# Fitting a minibinder to the RelE toxin

The surface we are looking at today belongs to the addiction module toxin RelE from Bacillales. Our binder covered a partly hydrophobic helix near the target's C-terminus, a patch of strands bearing charged side chains, and a neighboring group of loops.

Here is the target sequence, which may be one domain of the protein: MKTLEDLQALVLEKYNVDLRFVEDVKQDIKAINKGHRQTVLLEILKRAKQGPLFKPDGVAESLHGDLHGFARIKSKSLNIRVIYRPVEGRPIRMEVIAIGPRDRKKAYRMAAERLQKFFMEMD

And here is the starting design, a minibinder of 78 residues: MKKKVERLFIQKHKDKYTFAIVYKDNSLVIRIASKNDEKEIREILKEANATPELEKEIFKFLKSSNKNRASYPAKMFQ

Structure prediction before any mutation:
Amino acid sequence: MKTLEDLQALVLEKYNVDLRFVEDVKQDIKAINKGHRQTVLLEILKRAKQGPLFKPDGVAESLHGDLHGFARIKSKSLNIRVIYRPVEGRPIRMEVIAIGPRDRKKAYRMAAERLQKFFMEMD
Amino acid sequence: MKKKVERLFIQKHKDKYTFAIVYKDNSLVIRIASKNDEKEIREILKEANATPELEKEIFKFLKSSNKNRASYPAKMFQ
Repeated sequence: MKTLEDLQALVLEKYNVDLRFVEDVKQDIKAINKGHRQTVLLEILKRAKQGPLFKPDGVAESLHGDLHGFARIKSKSLNIRVIYRPVEGRPIRMEVIAIGPRDRKKAYRMAAERLQKFFMEMD
Repeated sequence: MKKKVERLFIQKHKDKYTFAIVYKDNSLVIRIASKNDEKEIREILKEANATPELEKEIFKFLKSSNKNRASYPAKMFQ
């Protein structure tokens, strides 16, 4: 599994999860060291397997403030967060808005700055 | 000075509704209301300049159990 498209196909086939990315996320992936990109994709795969919806239906917990209704995936080993919106349905939707570093709330700020574009792209 | 609305997005999550008001100048306002607080919901819709007809449509959507999100284009606002 090497690309976002490979991951999208895999989680749809195996877990009935419709994985989507706002356009800015393509650049977020490119900003990750090439050797670490697969680890980030595997973290997203793991969340799709575990259940991307909020507890109790899945494993996610909601963020607060302007990102209420969004969830995060933490990669402690890479110091990276993936921020997405889970949407109930068949398939379940995972809508990724940002992938960024944990430090100084950077990933959260990246997501908040993208909210207008995200809503226009995903809804 | 009163901004013109480009699009309103509504999302249901547990006991709350999130309203994302996108204005034509590309600014965004996020408002969150409890499902049980109809007064708060109506104040948000008034802030967005929703027509009475749009308010009726939005309350139909909020009461529905089969949809968790909706969006409404500029033509539905004053």

The binder met this surface mainly with its strands. They lay against the target's Leu115, Gln116, Phe119 and Met120 in the helix, Arg85, Val87 and Glu95 in the strands, and Phe54, Asp66, His68 and Gly69 in the loops. Every structure and every verdict on binding here was computed, not measured.

A script chose the changes, building each mutant on the best design so far, which I will call the current lead.

## 1. p.His13Phe + p.Ala20Phe

His13, on the binder's first strand, nestled against the target's Phe54, His68 and Gly69, while Ala20, on its second, touched target Phe119. The mutant scored below the starting design and was set aside. It could not be placed reliably on the target. Either new ring may have been too bulky for its site.

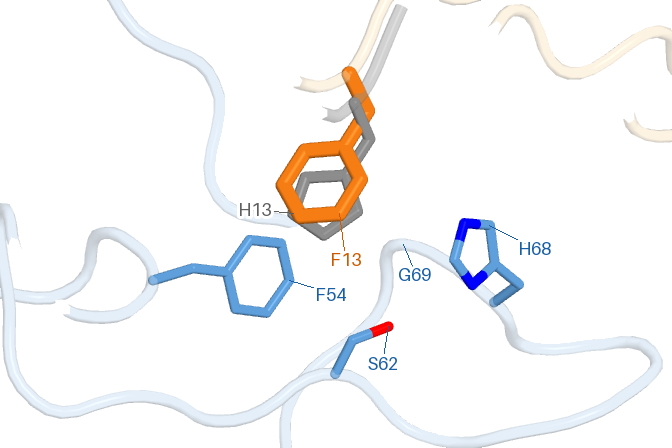
The p.His13Phe change, with the old side chain in gray, the new one in orange, and target Phe54, Ser62, His68 and Gly69 in blue. Only one of the repeated predictions is pictured each time, with dashes for its possible hydrogen bonds; the discussion ignores those that don't recur across predictions.

## 2. p.Arg7Met + p.Gln11Trp

On the binder's first strand, Arg7 grazed target Met120, and Gln11 lay against target Arg85 and hydrogen-bonded to it. The calculation disfavored this pair, so the starting design stayed. No dependable binding arrangement emerged. Tryptophan may have been oversized here, though losing the arginine could also have mattered.

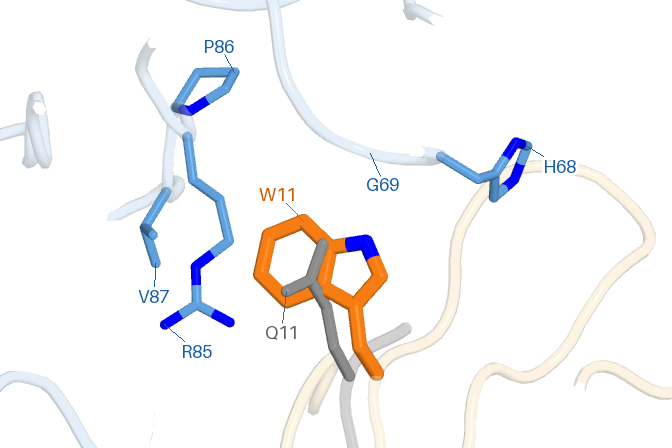
The p.Gln11Trp change beside target His68, Gly69, Arg85, Pro86 and Val87.

## 3. p.Glu6Lys

The binder's Glu6, also on the first strand, had no lasting contact with the target. Lysine was predicted to be advantageous, and this mutant became the current lead.

Lys6 rested against target Met120, presumably through its hydrocarbon stem. Elsewhere, binder Asn26 gained a hydrogen bond to target Gln116, binder Arg69 began packing against target Arg85 as binder Gln11 stopped, and binder Lys14 lost a hydrogen bond to the backbone of target Lys55. The benefit may have come from a better seat on the helix.

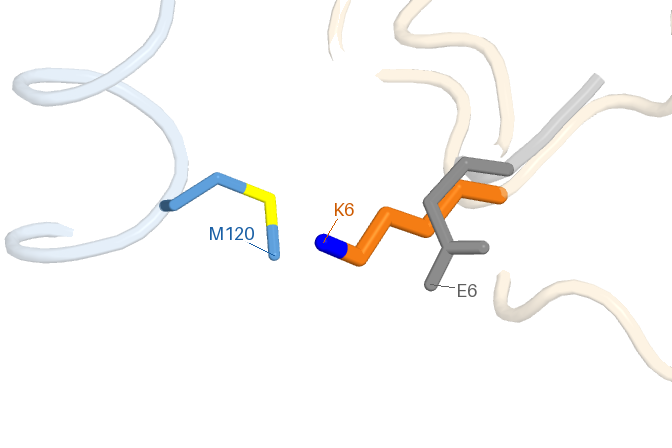
The p.Glu6Lys change next to target Met120.

## 4. p.Lys6Phe

That same binder lysine, lying against target Met120, now became phenylalanine. The mutant scored far below the current lead, so Lys6 remained. With no trustworthy placement to inspect, I can only infer that hydrophobicity was not enough, and that lysine's flexibility or charge mattered.

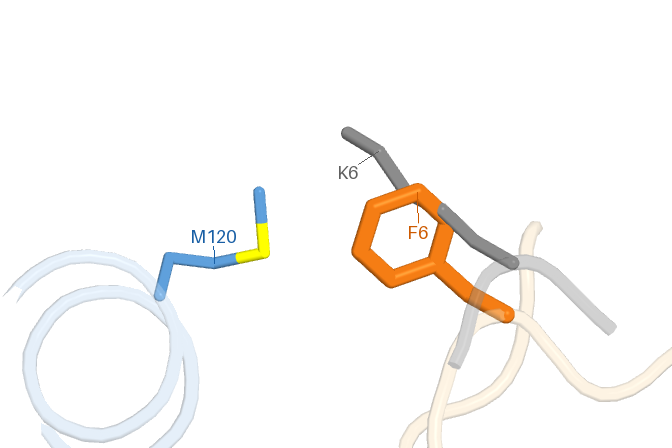
The p.Lys6Phe change next to target Met120.

## 5. p.Ile30Glu + p.Arg69Lys

Ile30, on the binder's third strand, leaned on target Asp66. Arg69, on its fourth, formed salt bridges with target Glu95 and Asp123, touched target Arg85 and Val87, and sat near the like charges of target Arg85 and Arg93.

Together the changes were expected to hurt badly, and they were dropped. The modelled complex was uncertain. Trading isoleucine's packing for a carboxylate beside an aspartate was a plausible cause, but it was not tested alone.

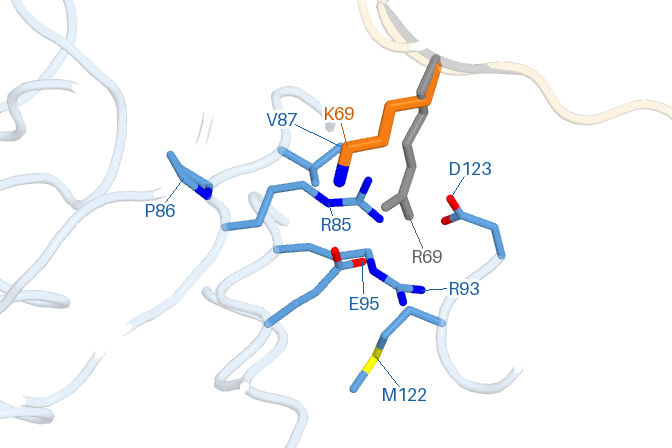
The p.Arg69Lys change, overlaid on the earlier design's pose, with target Arg85, Val87, Arg93, Glu95 and Asp123.

## 6. p.Asn68Gln + p.Arg69Lys

Asn68, in a binder loop, hydrogen-bonded to target Glu88, while its neighbor Arg69 paired with target Glu95 and Asp123. This mutant was a better predicted binder and took over as the current lead.

Gln68 now packed against target Glu88. Lys69 kept the bridge to target Glu95, gave up target Asp123, and hydrogen-bonded to the backbone of target Met122. Binder Arg7 picked up a salt bridge to Asp123, and binder Gln11 and Lys14 recovered their lost contacts. This redistribution of partners may explain the gain. It also cast suspicion on Glu30 in the previous mutant, which shared Lys69.

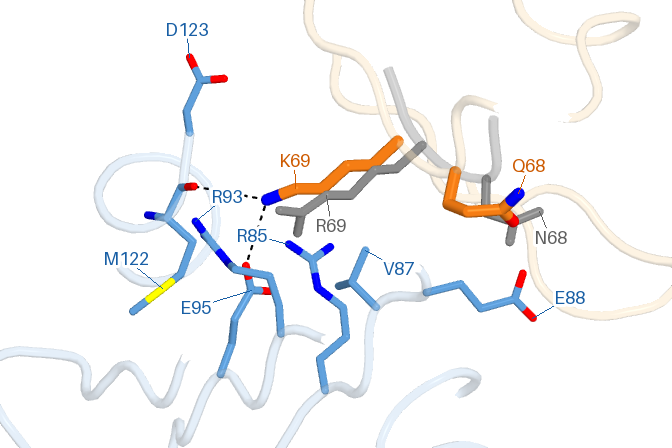
The p.Asn68Gln + p.Arg69Lys changes among target Arg85, Val87, Glu88, Arg93, Glu95, Met122 and Asp123.

## 7. p.Arg7Tyr + p.Gln11Met

Binder Arg7 held the new salt bridge to target Asp123, and binder Gln11 packed and hydrogen-bonded with target Arg85. Replacing both was predicted to be severely damaging, and the current lead stood. The mutant found no convincing position. Tyrosine could not supply a salt bridge, which may have contributed, but methionine's share remained unknown.

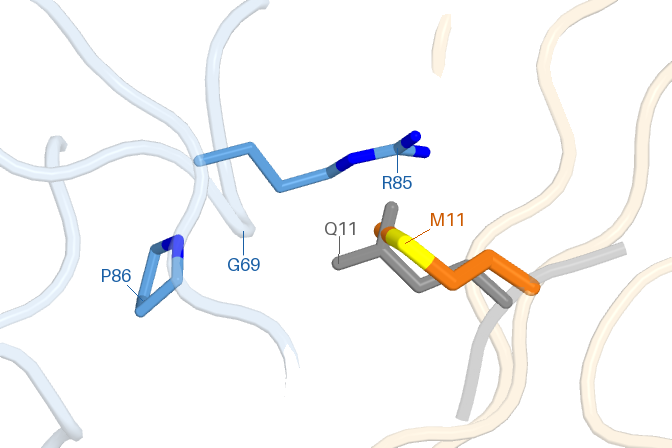
The p.Gln11Met change near target Gly69, Arg85 and Pro86.

## 8. p.Arg7Lys

Here binder Arg7, the partner of target Asp123, was exchanged for another positive residue. Lysine scored below arginine and was not kept.

Lys7 only brushed target Met120 and Asp123, and the salt bridge passed to binder Lys69. Among other shifts, binder Ser71 lost its hydrogen bond to Asp123, and binder Leu28 came away from target Phe119. Apparently the position needed arginine's reach or its broad guanidinium group as well as its charge.

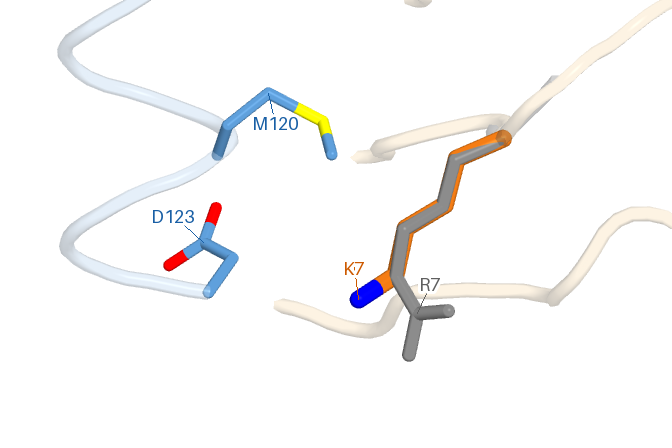
The p.Arg7Lys change with target Met120 and Asp123.

## 9. p.Ser71Ala

Ser71, on the binder's fourth strand, hydrogen-bonded to target Asp123. Alanine made a poorer predicted binder, so serine stayed.

Ala71 scarcely reached the aspartate, which again switched its salt bridge from binder Arg7 to binder Lys69. Binder Leu28 again lost target Phe119. Since different changes produced similar rearrangements, I suspect that Arg7 and Ser71 worked together to hold the end of the target chain.

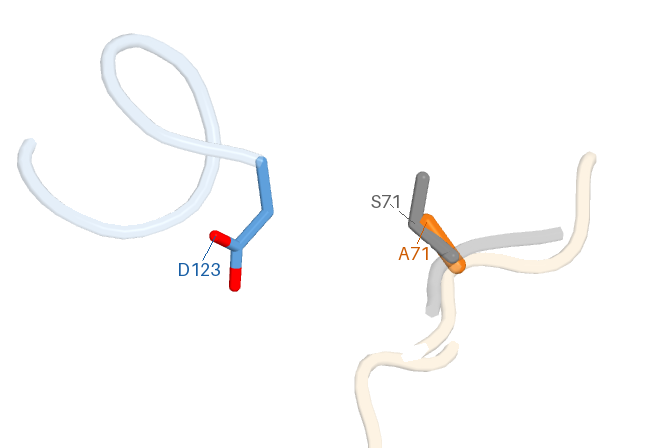
The p.Ser71Ala change beside target Asp123.

## 10. p.Lys16Asn + p.Ile30Val

Lys16, on the binder's second strand, made glancing contact with target His68, and binder Ile30 sat against target Asp66. The pair was strongly disfavored by the calculation and discarded. There were no reliable contacts to explain so large a drop, although both replacements were shorter and may have left gaps.

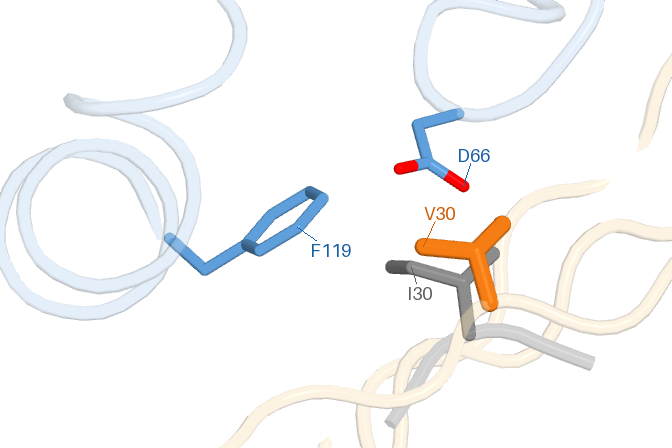
The p.Ile30Val change with target Asp66 and Phe119.

## 11. p.His13Glu + p.Gln68Ile

Binder His13 occupied the site formed by target Phe54, His68 and Gly69, while binder Gln68 touched target Glu88. This mutant scored far below the current lead and went no further. Its placement was unresolved. Glutamate may have been a poor substitute for a flat ring, and branched, nonpolar isoleucine may have suited the loop badly.

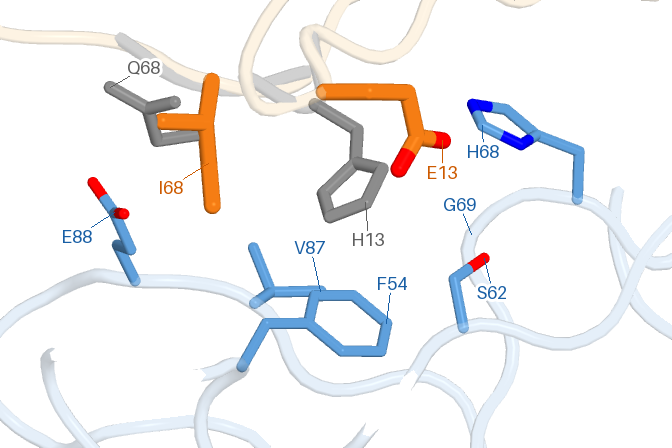
The p.His13Glu + p.Gln68Ile changes, overlaid on the earlier design's pose, with target Phe54, Ser62, His68, Gly69, Val87 and Glu88.

## 12. p.Gln11Phe + p.Ile32Leu

Binder Gln11 still lay against target Arg85 and hydrogen-bonded to it, and Ile32, on the binder's third strand, touched target His68. The result was a far better predicted binder, and it became the current lead.

Phe11 packed against target Arg85 without the hydrogen bond, and Leu32 kept the contact with target His68. Binder Gln68 also gained packing against target Val87 and a hydrogen bond to the backbone of target Glu88. An aromatic face beside arginine suggests a cation–π interaction, but leucine may also have fitted better, so neither change earned the credit alone.

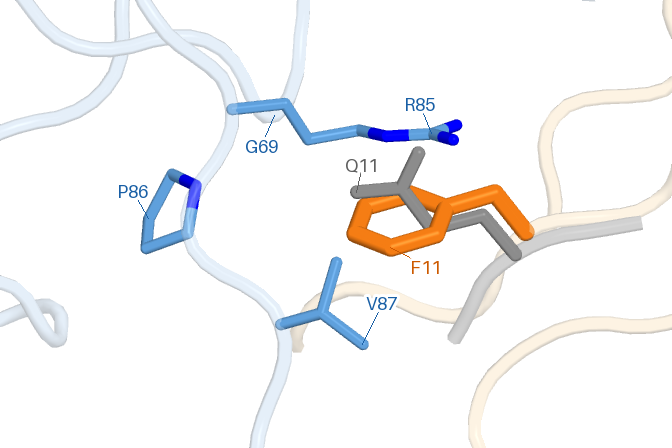
The p.Gln11Phe change beside target Gly69, Arg85, Pro86 and Val87.

## 13. p.Ile10Val + p.His13Lys

Ile10, on the binder's first strand, made no persistent target contact, whereas binder His13 by now touched target Ser62 as well as Phe54, His68 and Gly69. These changes were expected to hurt greatly and were not adopted. No clear binding mode appeared. Losing the histidine ring seemed the likelier cause, though valine could have disturbed the binder's own packing.

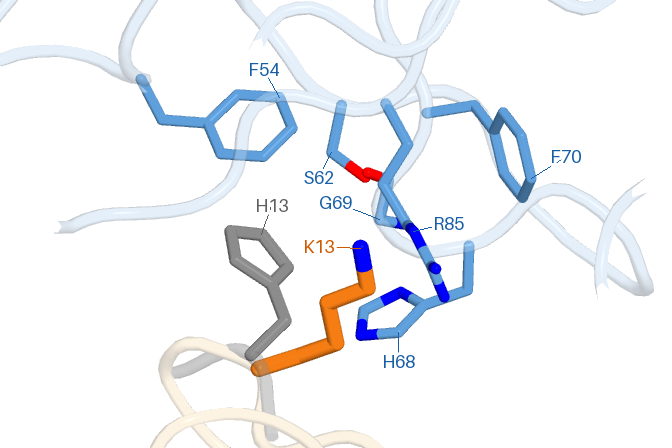
The p.His13Lys change, overlaid on the earlier design's pose, with target Phe54, Ser62, His68, Gly69, Phe70 and Arg85.

## 14. p.Phe9Tyr + p.Gln68Lys

Phe9, on the binder's first strand, pressed against target Phe119, Met120 and Asp123, while binder Gln68 engaged target Val87 and Glu88. The calculation heavily disfavored the mutant, leaving the current lead in place. Its geometry was too uncertain to read. A hydroxyl may have been costly in a largely nonpolar contact, or lysine may have lost glutamine's hydrogen bond to the target backbone.

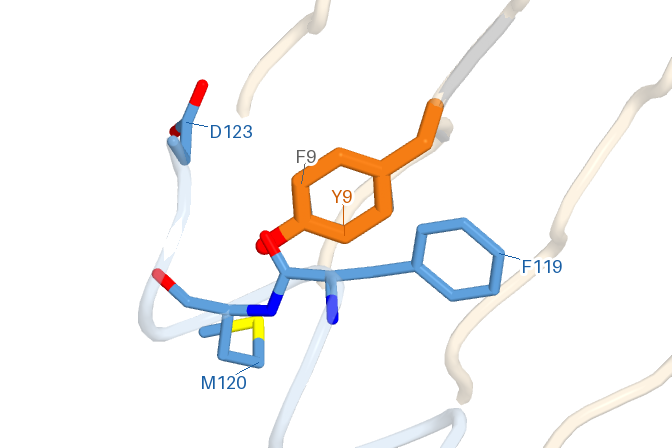
The p.Phe9Tyr change, overlaid on the earlier design's pose, with target Phe119, Met120 and Asp123.

## 15. p.His13Lys + p.Ile30Lys

Both binder residues faced the target's loops, with His13 against Phe54, Ser62, His68 and Gly69, and Ile30 against Asp66. The lysines were predicted to be highly damaging and were left behind. No credible complex was obtained. You might expect Lys30 to pair with the aspartate, but any such attraction apparently failed to make up for the shapes that were lost.

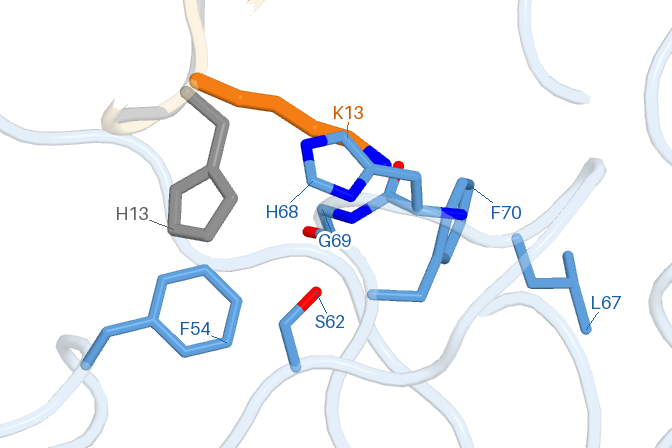
The p.His13Lys change, overlaid on the earlier design's pose, with target Phe54, Ser62, Leu67, His68, Gly69 and Phe70.

## 16. p.Phe9Arg + p.Ala20Arg

Binder Phe9 and Ala20 both touched target Phe119, with Phe9 also reaching target Met120 and Asp123. This mutant was a much poorer predicted binder, and the current lead held. It had no well-defined position on the target. Long, charged side chains were probably hard to accommodate against the helix's hydrophobic face.

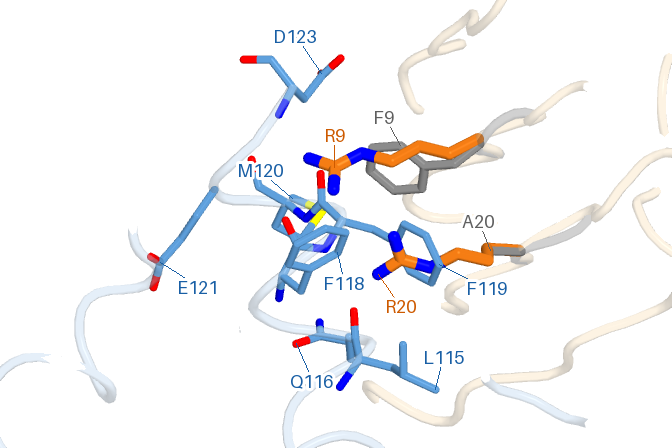
The p.Phe9Arg + p.Ala20Arg changes, overlaid on the earlier design's pose, with target residues including Leu115, Gln116, Phe119, Met120 and Asp123.

## 17. p.Phe9Tyr + p.Phe11Trp

Binder Phe9 lay on target Phe119, Met120 and Asp123, and binder Phe11 on target Arg85. The mutant scored far below the current lead, so both phenylalanines stayed.

Tyr9 kept target Phe119 and Asp123 but lost Met120, as did binder Arg7. Trp11 touched target Phe70 along with Arg85. Binder Gln68 lost its hydrogen bond to target Glu88, and binder Asn26 now bonded to target Gln116 through its own backbone. The larger side chains may have nudged the strands out of their close fit.

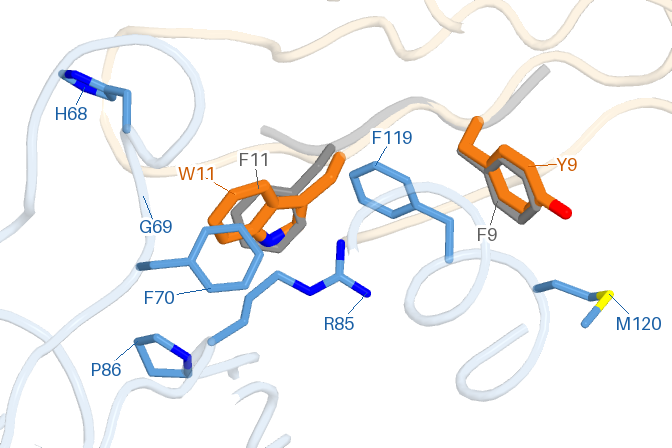
The p.Phe9Tyr + p.Phe11Trp changes with target His68, Gly69, Phe70, Arg85, Pro86, Phe119 and Met120.

## What this target wants from a binder

The best design was mutant 12, which carried p.Glu6Lys + p.Gln11Phe + p.Ile32Leu + p.Asn68Gln + p.Arg69Lys. It scored far above the starting design, and its interface was predicted with confidence.

Here is its sequence: MKKKVKRLFIFKHKDKYTFAIVYKDNSLVIRLASKNDEKEIREILKEANATPELEKEIFKFLKSSNKQKASYPAKMFQ

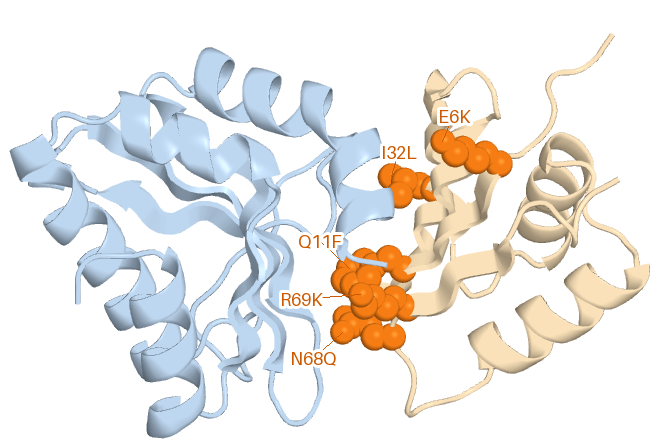
The whole final complex, with the target in pale blue, the binder in pale orange, and side chains that differ from the start as orange spheres.

Along the target's helix, the predictions favored a mostly nonpolar binder face of Phe9, a small Ala20, Val22 and Leu28, with Asn26 hydrogen-bonding to target Gln116, although the last three were never varied. Lysine was preferred at binder position 6, even though its contact with target Met120 was not among those of the final interface. For target Asp123, single changes supported keeping both the binder's Arg7 and the hydroxyl of its Ser71.

Over the target's strands, the favored binder set Phe11 against target Arg85, a polar Gln68 against target Val87 and Glu88, and a positive Lys69 against target Glu95. Over the loops, it offered the compact ring of His13 and the aliphatic side chains of Ile30 and Leu32. These preferences came from paired changes, so the individual contributions remain uncertain.

The predictions argued against phenylalanine at binder position 6, and against combinations that put tryptophan at 11, added bulk at 20, or replaced Phe9, His13 or Ile30. Overall, they favored closely fitted side chains and well-placed polar partners, and even a chemically similar substitute could upset that fit.